# Antibody edits at the surface of a cyanobacterial YlxR domain

The target was a YlxR domain-containing protein from Cyanobacteriota, possibly one domain of a longer chain. The site was an arginine-rich surface formed by strands, helices and loops.

Target sequence: MQPNCRRCISCRTAGPKVAFWRVVRVYPSQAIQLDEGMGRSAYLCRTSDCLQAAQKKNRLQRSLRSPVPPGIYDVLWERLHTQAALAANLPNALSNEDTTR

Starting antibody Fv: VH: EVQLVQSGAEVKKPGESLKISCKGSGYTSTDYFIGWVRQMPGKGLEWMGDIDTGDGDTTYSEKFKVQVTISADKSISTAYLQWSSLKASDTAMYYCARGDRDDDDDLTNLILYWGQGTLVTVSS VL: DIVMTQTPLSLSVTPGQPASISCRSSQSLVEVDGKYFLHWYLQKPGQSPQLLIYKASNRASGVPDRFSGSGSGTDFTLKISRVEAEDVGVYYCSQDLKLPITFGQGTKVEIK

Structure prediction before any mutation:
């Protein structure tokens, strides 16, 4: 049975596929996109450390065997910022300063 | 068949440099990791780190990060473990290690193949 | 780092008798469809380690069926149904869920 498990390209931690962001080189167009599509895929933990490491070392490009548009990284950083903003606005005594994740 | 062949045993003095090698053959892919595992005399196994042979990216265990350098020469399918200044505490057997890569990447870190080991002895 | 703890550290077995080795991890080794990132290696005297069992329960190629692995979560067991002379050596469990890859301390199996 094929596992639903994948590894983060940055930290190489294994986990359920749904725990990661997915970046896809879509067949046959070879376009790079997030989340959906059939094709070669790379997986990243949804953390700033793993995203920063992937960007700094071009790990998405290597894993997908294709140049990765900078816009892909921009979207993932926005997801982290939204993630942090939602955590900061939870209905309890939240600080505006501690929103990692 | 996959084989990992390591360089021969070394006898060194403290302060000397050393570079040992691990040459692989029988591979069907160029995208793999070659790792290094230390075994001190009478002790267990310790993963030191590895190198991605596709792009040269290294990952180190924190214990070894500043003590050794891992490198590779893809053109001759060879990985290296290197010290700039050996200590007596570096006396150990050193294994190189590799797994088969698969499409879903769940075997990426699994060690399937081991080199024969390189004994490094560091003594006054 | 994930700490792997083996018990016992030494085991002396009469030939033909069973042996059992326990491995405990400091974190769950993640189950995906019955898979765990827990492996067993045997290092025979004077040899390199060799893979015995991968993903908790799968025998590596050429490994006799007297070797079996089981367990889940943080608790795993290697069993040898009938120990033979060629089974002597040091057995290590290992996790590769996360880097660094870590090993248990080893269990030395001897024939008495």
């Amino acid at each position: 049975m094929q596992p639903n498990c994948r590894r983060c390209i940055s930290c190489r931690t294994a986990g359920p596929k749904v725990a990661f962001w997915r970046v896809v080189r879509v067949y046959p167009s070879q376009a790079i996109q997030l989340d959906e599509g059939m094709g070669r895929s790379a997986y990243l933990c949804r953390t700033s450390d793993c995203l920063q490491a992937a960007q700094k070392k071009n790990r998405l490009q290597r894993s997908l065997r294709s140049p990765v548009p900078p816009g892909i990284y921009d979207v993932l950083w926005e997801r982290l910022h939204t993630q942090a903003a939602l955590a900061a606005n939870l209905p309890n005594a939240l600080s505006n300063e501690d929103t990692t994740r | 068949e996959v084989q990992l062949v390591q360089s021969g045993a070394e006898v060194k003095k403290p302060g000397e440099s050393l570079k040992i090698s691990c040459k692989g053959s029988g591979y069907t892919s160029t995208d793999y990791f070659i790792g290094w595992v230390r075994q001190m005399p009478g002790k267990g196994l310790e993963w030191m780190g590895d190198i991605d042979t596709g792009d040269g990216d290294t990952t180190y265990s924190e214990k070894f990060k500043v003590q050794v350098t891992i490198s590779a020469d893809k053109s001759i399918s060879t990985a290296y473990l290197q010290w700039s200044s050996l200590k007596a505490s570096d006396t150990a057997m050193y294994y190189c290690a590799r797994g088969d890569r698969d499409d879903d990447d769940d075997l990426t870190n699994l060690i399937l193949y081991w080199g024969q080991g390189t004994l490094v002895t560091v003594s006054s | 780092d994930i700490v792997m703890t083996q018990t016992p550290l030494s085991l002396s077995v009469t030939p033909g008798q069973p042996a059992s080795i326990s491995c405990r991890s400091s974190q769950s080794l993640v189950e995906v469809d019955g898979k765990y990132f827990l492996h067993w290696y045997l290092q025979k005297p004077g040899q390199s380690p060799q893979l015995l069992i991968y993903k908790a329960s799968n025998r590596a190629s050429g490994v006799p069926d007297r070797f079996s692995g089981s367990g889940s979560g943080t608790d795993f067991t290697l069993k040898i149904s009938r120990v033979e002379a060629e089974d002597v050596g040091v057995y290590y469990c290992s996790q590769d869920l996360k880097l660094p890859i870590t090993f248990g301390q080893g269990t030395k199996v001897e024939i008495k």

All structures and binding effects were computed rather than measured, and they may be mistaken. Antibody residues carry H: or L: for the heavy or light chain and are numbered sequentially along each, while target residues have no prefix. Each variant was made from, and compared with, the best design up to that point, called the current lead.

## The loops around Arg7, Arg12 and Arg62

The first edit, H:Thr108Phe, replaced a CDR-H3 threonine that grazed Arg7 and Arg12. The predicted binding outcome was a wash, and the threonine stayed. The ring packed against Arg7, but neighbouring H:Asn109 lost its hydrogen bond to the Arg12 backbone, so the two changes may have cancelled.

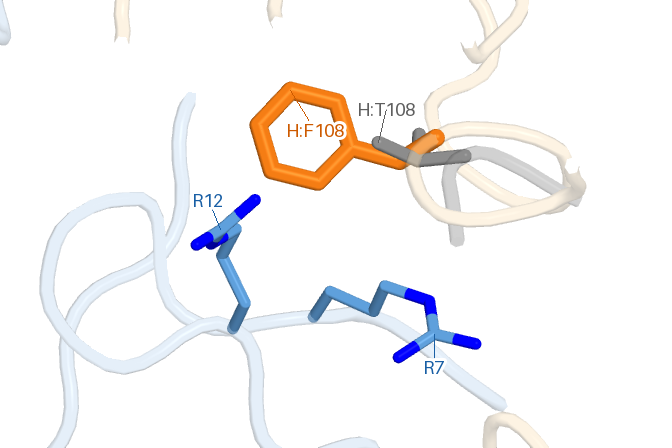
H:Thr108Phe beside Arg7 and Arg12, with the old side chain gray, the new one orange and target residues blue. In every panel, a dashed line is a polar contact in that particular model; some don't hold up in repeat predictions, and the text doesn't count them.

The next variant combined H:Asp52Leu, L:Val32Thr and L:Phe37Tyr. The aspartate had formed a salt bridge with Arg62, while the valine lay against Asn4 and Cys5, and the phenylalanine against Cys5, Arg7 and Ala14. Predicted affinity fell, and the edits were dropped. No reliable pose emerged. Added hydroxyls may have disturbed CDR-L1 packing, but no edit could be singled out.

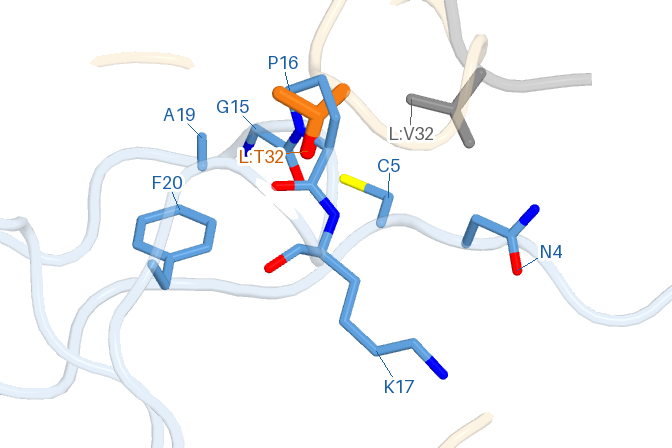
L:Val32Thr laid onto the earlier pose, near Asn4, Cys5, Gly15 and Pro16.

L:Lys98Leu changed a CDR-L3 lysine that rested on Thr13. In modelled binding, the variant was inferior to the current lead and was discarded. It could not be placed with confidence, so its contacts offered no explanation.

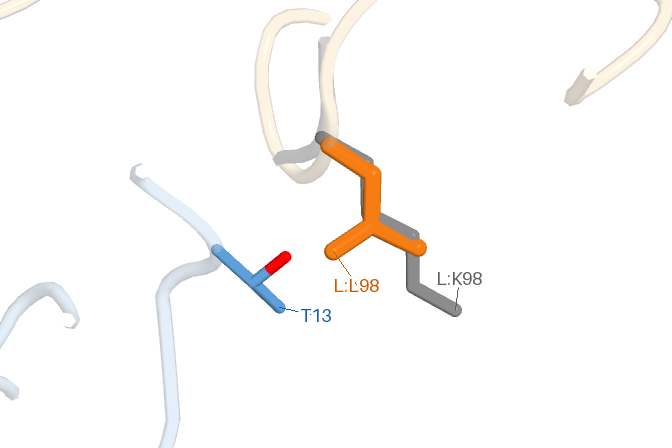
L:Lys98Leu beside Thr13, overlaid on the earlier pose.

H:Asp104Ile, H:Asn109Asp and L:Asp96Ser came together. H:Asp104 had only brushed Pro3, Cys5 and Arg6. H:Asn109 had packed against Arg7 and hydrogen-bonded to Arg12, and L:Asp96 had held Arg7 through a salt bridge and its own backbone. The computed interaction suffered, and the current lead stood. The pose was uncertain, though serine cannot form a salt bridge and aspartate lacks the amide with which asparagine donates hydrogen bonds.

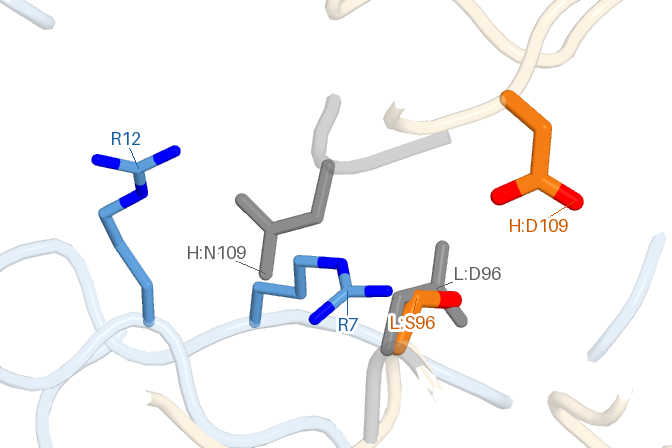
H:Asn109Asp and L:Asp96Ser on the earlier pose, with Arg7 and Arg12.

Another variant carried H:Asp55Tyr, L:Val32Lys and L:Leu99Gln. The original residues had, respectively, paired with Arg62, contacted Asn4 and Cys5, and leaned on Arg12. The predicted outcome was a loss, and none was kept. No dependable pose was found, but removing an acid and adding a lysine plausibly suited this positively charged site poorly.

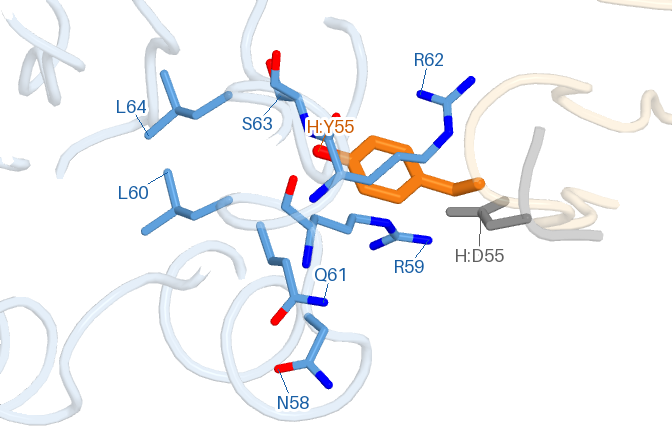
H:Asp55Tyr on the earlier pose, alongside target residues Asn58 to Leu64.

H:Phe33Pro removed a CDR-H1 ring that lay against Arg12. Expected affinity dropped, so phenylalanine remained. The binding geometry was unresolved. Proline offers no flat face for an arginine to rest on, and it may also have distorted the backbone.

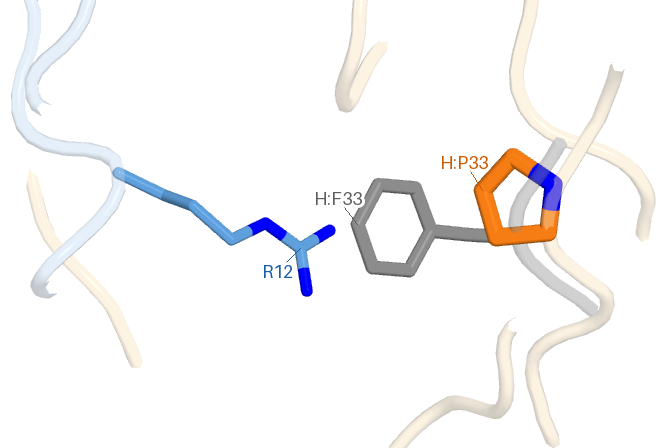
H:Phe33Pro next to Arg12, superimposed on the earlier pose.

H:Asp52Gly, H:Gly54Ile and H:Asn109Asp altered a salt-bridge partner of Arg62, a glycine without steady contact, and the asparagine touching Arg7 and Arg12. The variant was predicted to bind less well than the current lead and was set aside. It had no trustworthy pose. Both variants containing H:Asn109Asp had now fared worse, which cast suspicion on that edit without isolating it.

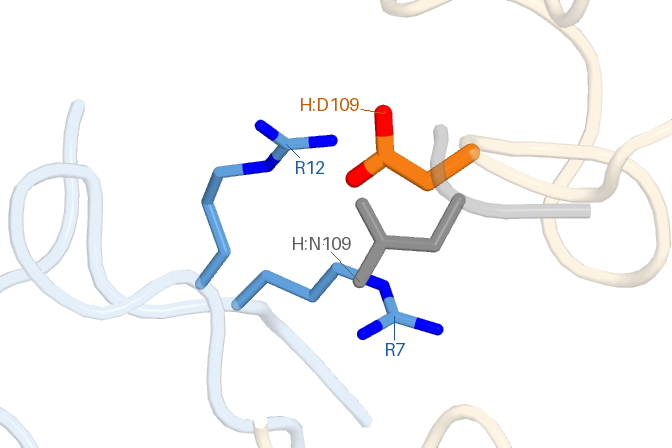
H:Asn109Asp with Arg7 and Arg12, laid onto the earlier pose.

H:Asp52Phe, made alone, replaced the aspartate that both packed against Arg62 and paired with its charge. The modelled interaction benefited, and this variant became the current lead. Phenylalanine kept the packing, H:Asp57 gained a salt bridge to Arg62, and L:Val32 lost its packing against Cys5. An aromatic face can interact favorably with arginine's flat, charged end, and nearby acids probably made the original charge dispensable.

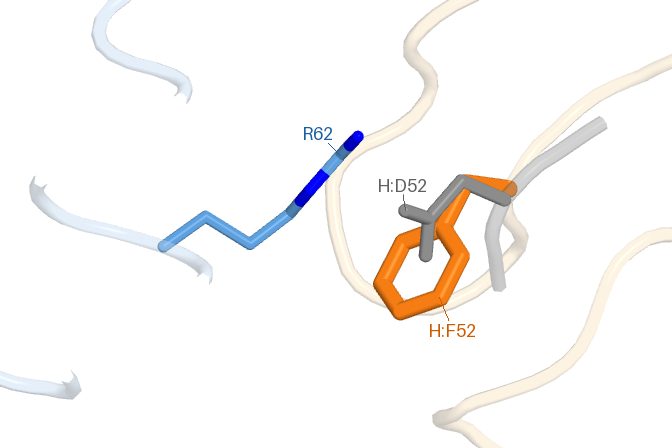
H:Asp52Phe beside Arg62.

## CDR-H3 and CDR-L3 along the target strands

H:Asp106Glu, L:Lys35Ile and L:Leu97Gln followed. The backbones of H:Asp106 and L:Leu97 had hydrogen-bonded to Arg7, and L:Lys35 had skimmed Cys5. The leucine also packed against Ala14 and shared a backbone-to-backbone hydrogen bond with it. The predicted outcome was a gain, and all three edits were carried forward.

H:Glu106 kept its Arg7 bond, whereas L:Gln97 retained only the backbone bond to Ala14. L:Ile35 settled against Gln2, and L:Val32 regained Cys5. Better packing near the target's N-terminus may have helped, though the contributions could not be separated.

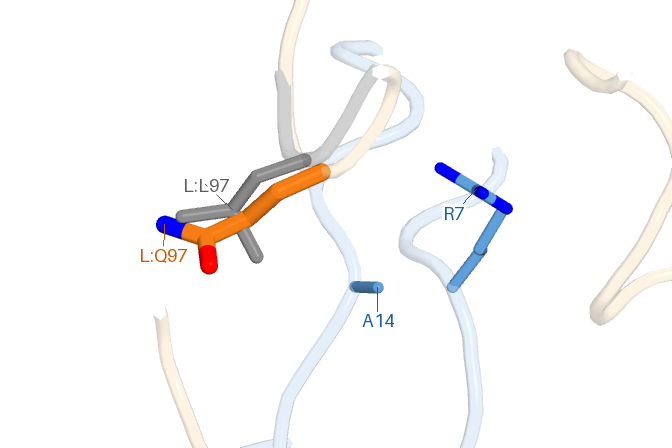
L:Leu97Gln with Arg7 and Ala14.

H:Asp105Ser, L:Gln97Val and L:Leu99Ala changed residues that supplied, respectively, a backbone bond to Arg7, the backbone bond to Ala14 and packing against Arg12. Computed affinity fell sharply, and the variant was rejected. L:Val97 preserved the Ala14 bond, but H:Ser105 made no stable contact and L:Ala99 merely brushed Cys11. H:Asn109 also lost its packing against Arg12 and its bond to that residue's backbone. Weakened support around Arg12 was a plausible cause.

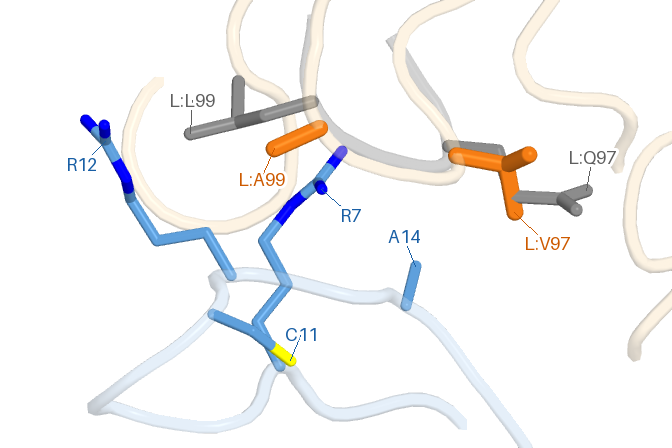
L:Gln97Val and L:Leu99Ala among Arg7, Cys11, Arg12 and Ala14.

H:Asp105Gly and L:Gln97Met revisited those two backbone-bonding positions, together with H:Leu107Pro at a residue lightly touching Arg7. Predicted binding was on par with the current lead, which was retained. L:Met97 kept the Ala14 bond, H:Gly105 only grazed Arg65, H:Pro107 had no lasting contact, and H:Asn109 stopped packing against Arg7. H:Glu106 may have compensated through a new salt bridge to Arg40 and a hydrogen bond to Ser63.

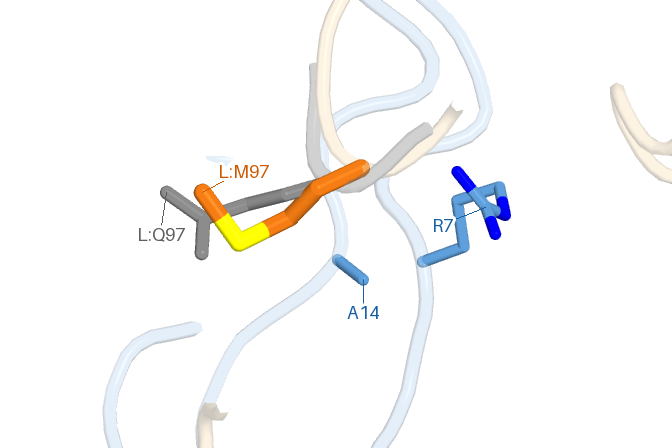
L:Gln97Met near Arg7 and Ala14.

## The heavy chain and the basic surface

H:Asp57Thr replaced the CDR-H2 acid that formed salt bridges with Lys57, Arg59 and Arg62 in the target's helical region. The predicted interaction suffered badly, and aspartate was kept. No convincing pose was obtained, but a neutral threonine presumably could not balance this cluster of positive charges.

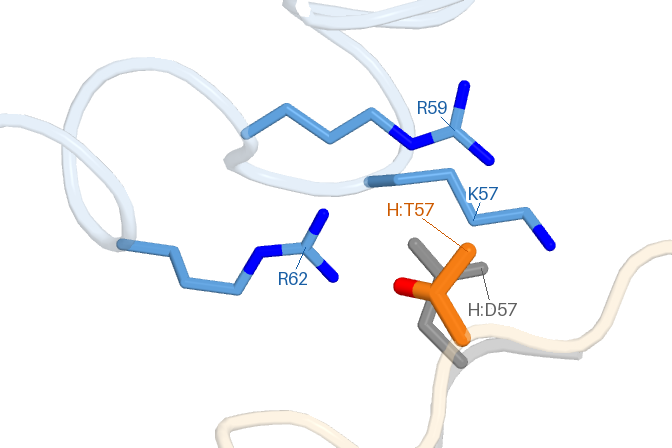
H:Asp57Thr on the earlier pose, with Lys57, Arg59 and Arg62.

H:Phe33Tyr, H:Glu106Trp and L:Lys98Gln altered the ring against Arg12, a residue whose backbone bonded to Arg7, and the lysine against Thr13. The computed outcome was a large loss, leaving the current lead unchanged. The pose shifted. H:Tyr33 still met Arg12 and added a hydrogen bond to Arg62, but H:Trp106 found no steady partner and L:Gln98 scarcely reached Thr13. H:Asn109 lost its Arg7 packing and Arg12 hydrogen bonds, which probably outweighed the added bond, whichever edit was responsible.

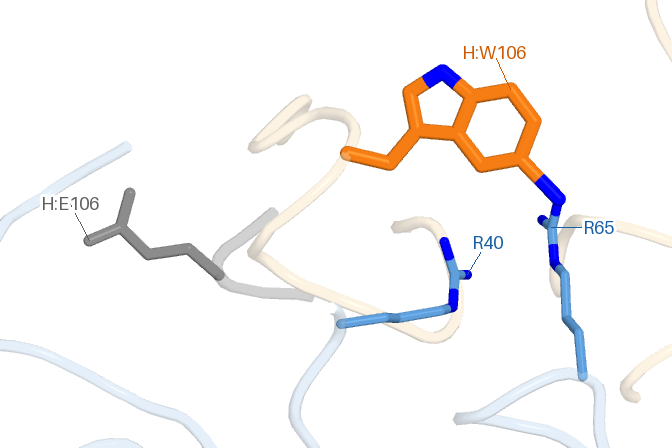
H:Glu106Trp near Arg40 and Arg65, with the old binder laid onto the new pose.

H:Gly99Ala, H:Arg101Lys and H:Leu112Ala changed CDR-H3 residues that had no consistent target contact. Predicted affinity rose, and the variant became the current lead. Neither alanine engaged the target, and H:Lys101 sat near the like-charged Arg65, while the L:Gln97 backbone gained a hydrogen bond to Arg7. The edited residues' contacts did not explain the gain, which may have come from a change in loop shape.

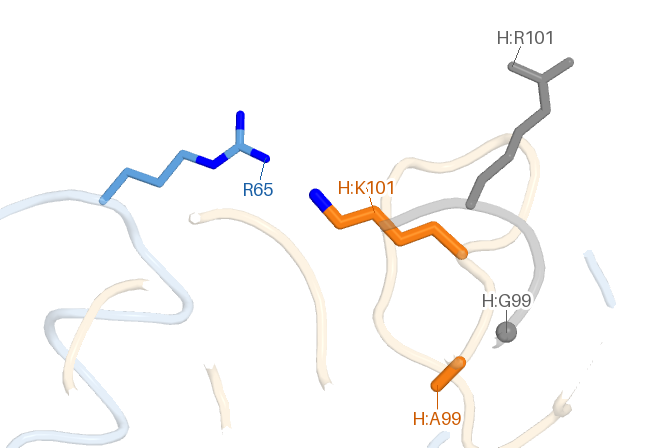
H:Arg101Lys and H:Gly99Ala with Arg65.

H:Thr108Gln lengthened a side chain in marginal contact with Arg7. The variant was expected to bind about as well as the current lead and was not adopted. Glutamine only skimmed Met1 and Arg7, suggesting, as phenylalanine had, that little depended on this side chain.

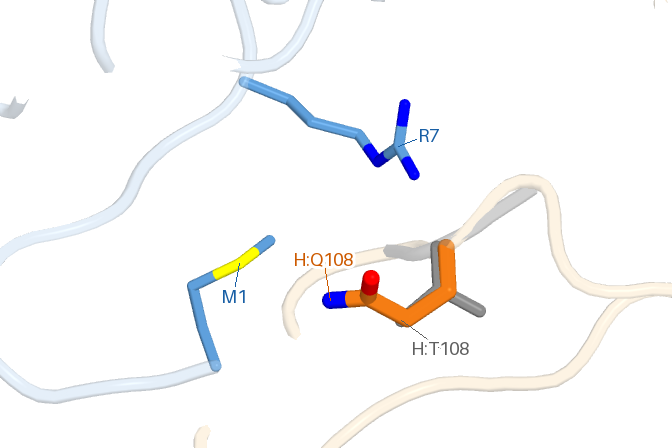
H:Thr108Gln near Met1 and Arg7.

H:Phe33Glu put an acid in place of the ring resting on Arg12. The modelled interaction suffered severely, and the edit was discarded. Glutamate made only glancing contact with Arg12 and Arg62 and formed no salt bridge. As with proline, lost packing was the likely cost, and an opposite charge did not make up for it.

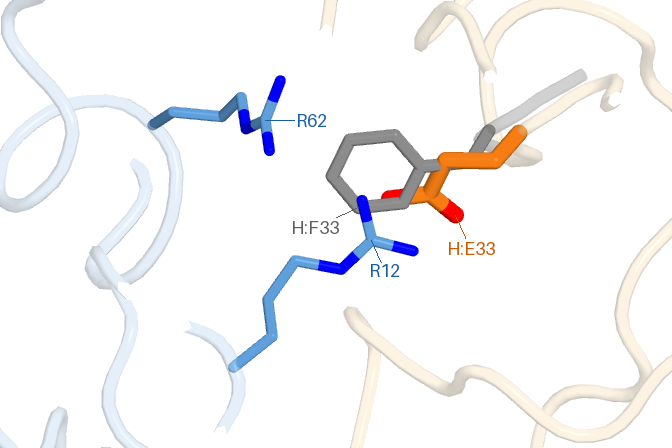
H:Phe33Glu with Arg12 and Arg62.

## The whole interface

The best design carried H:Asp52Phe, H:Gly99Ala, H:Arg101Lys, H:Asp106Glu, H:Leu112Ala, L:Lys35Ile and L:Leu97Gln. It was predicted to bind far better than the starting Fv, with a confidently modelled interface.

Final sequences: VH: EVQLVQSGAEVKKPGESLKISCKGSGYTSTDYFIGWVRQMPGKGLEWMGDIFTGDGDTTYSEKFKVQVTISADKSISTAYLQWSSLKASDTAMYYCARADKDDDDELTNLIAYWGQGTLVTVSS VL: DIVMTQTPLSLSVTPGQPASISCRSSQSLVEVDGIYFLHWYLQKPGQSPQLLIYKASNRASGVPDRFSGSGSGTDFTLKISRVEAEDVGVYYCSQDQKLPITFGQGTKVEIK

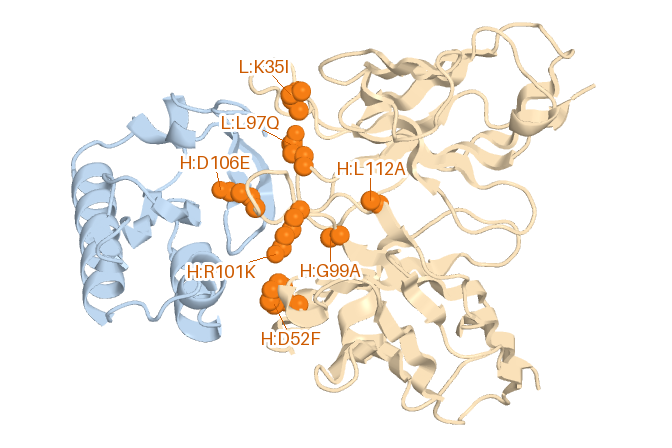
The final complex, with the target pale blue, the binder pale orange and side chains that differ from the start as orange spheres.

The predictions favored surrounding the target's arginines with both acids and packing side chains. Arg12 was held by the acid H:Asp50, the ring of H:Phe33, the aliphatic L:Leu99 and the amide of H:Asn109. Arg7 met L:Asp96, L:Phe37 and H:Asn109. The helical patch around Arg62 was best served by an aromatic residue at H:52 alongside the acids H:Asp55 and H:Asp57. Single edits supported H:Phe33, H:Phe52, H:Asp57 and, against Thr13, L:Lys98. The other assignments rested on contacts or combined edits.

There was more freedom at H:108, and L:97 kept its backbone bond to Ala14 with every side chain tried. The predictions disfavored removing the ring at H:33, neutralizing H:57, placing leucine at L:98, and combinations that disturbed H:Asn109 or L:Leu99 at Arg12. Even on this basic surface, they favored acids where salt bridges could form and rings where an arginine lay against the binder.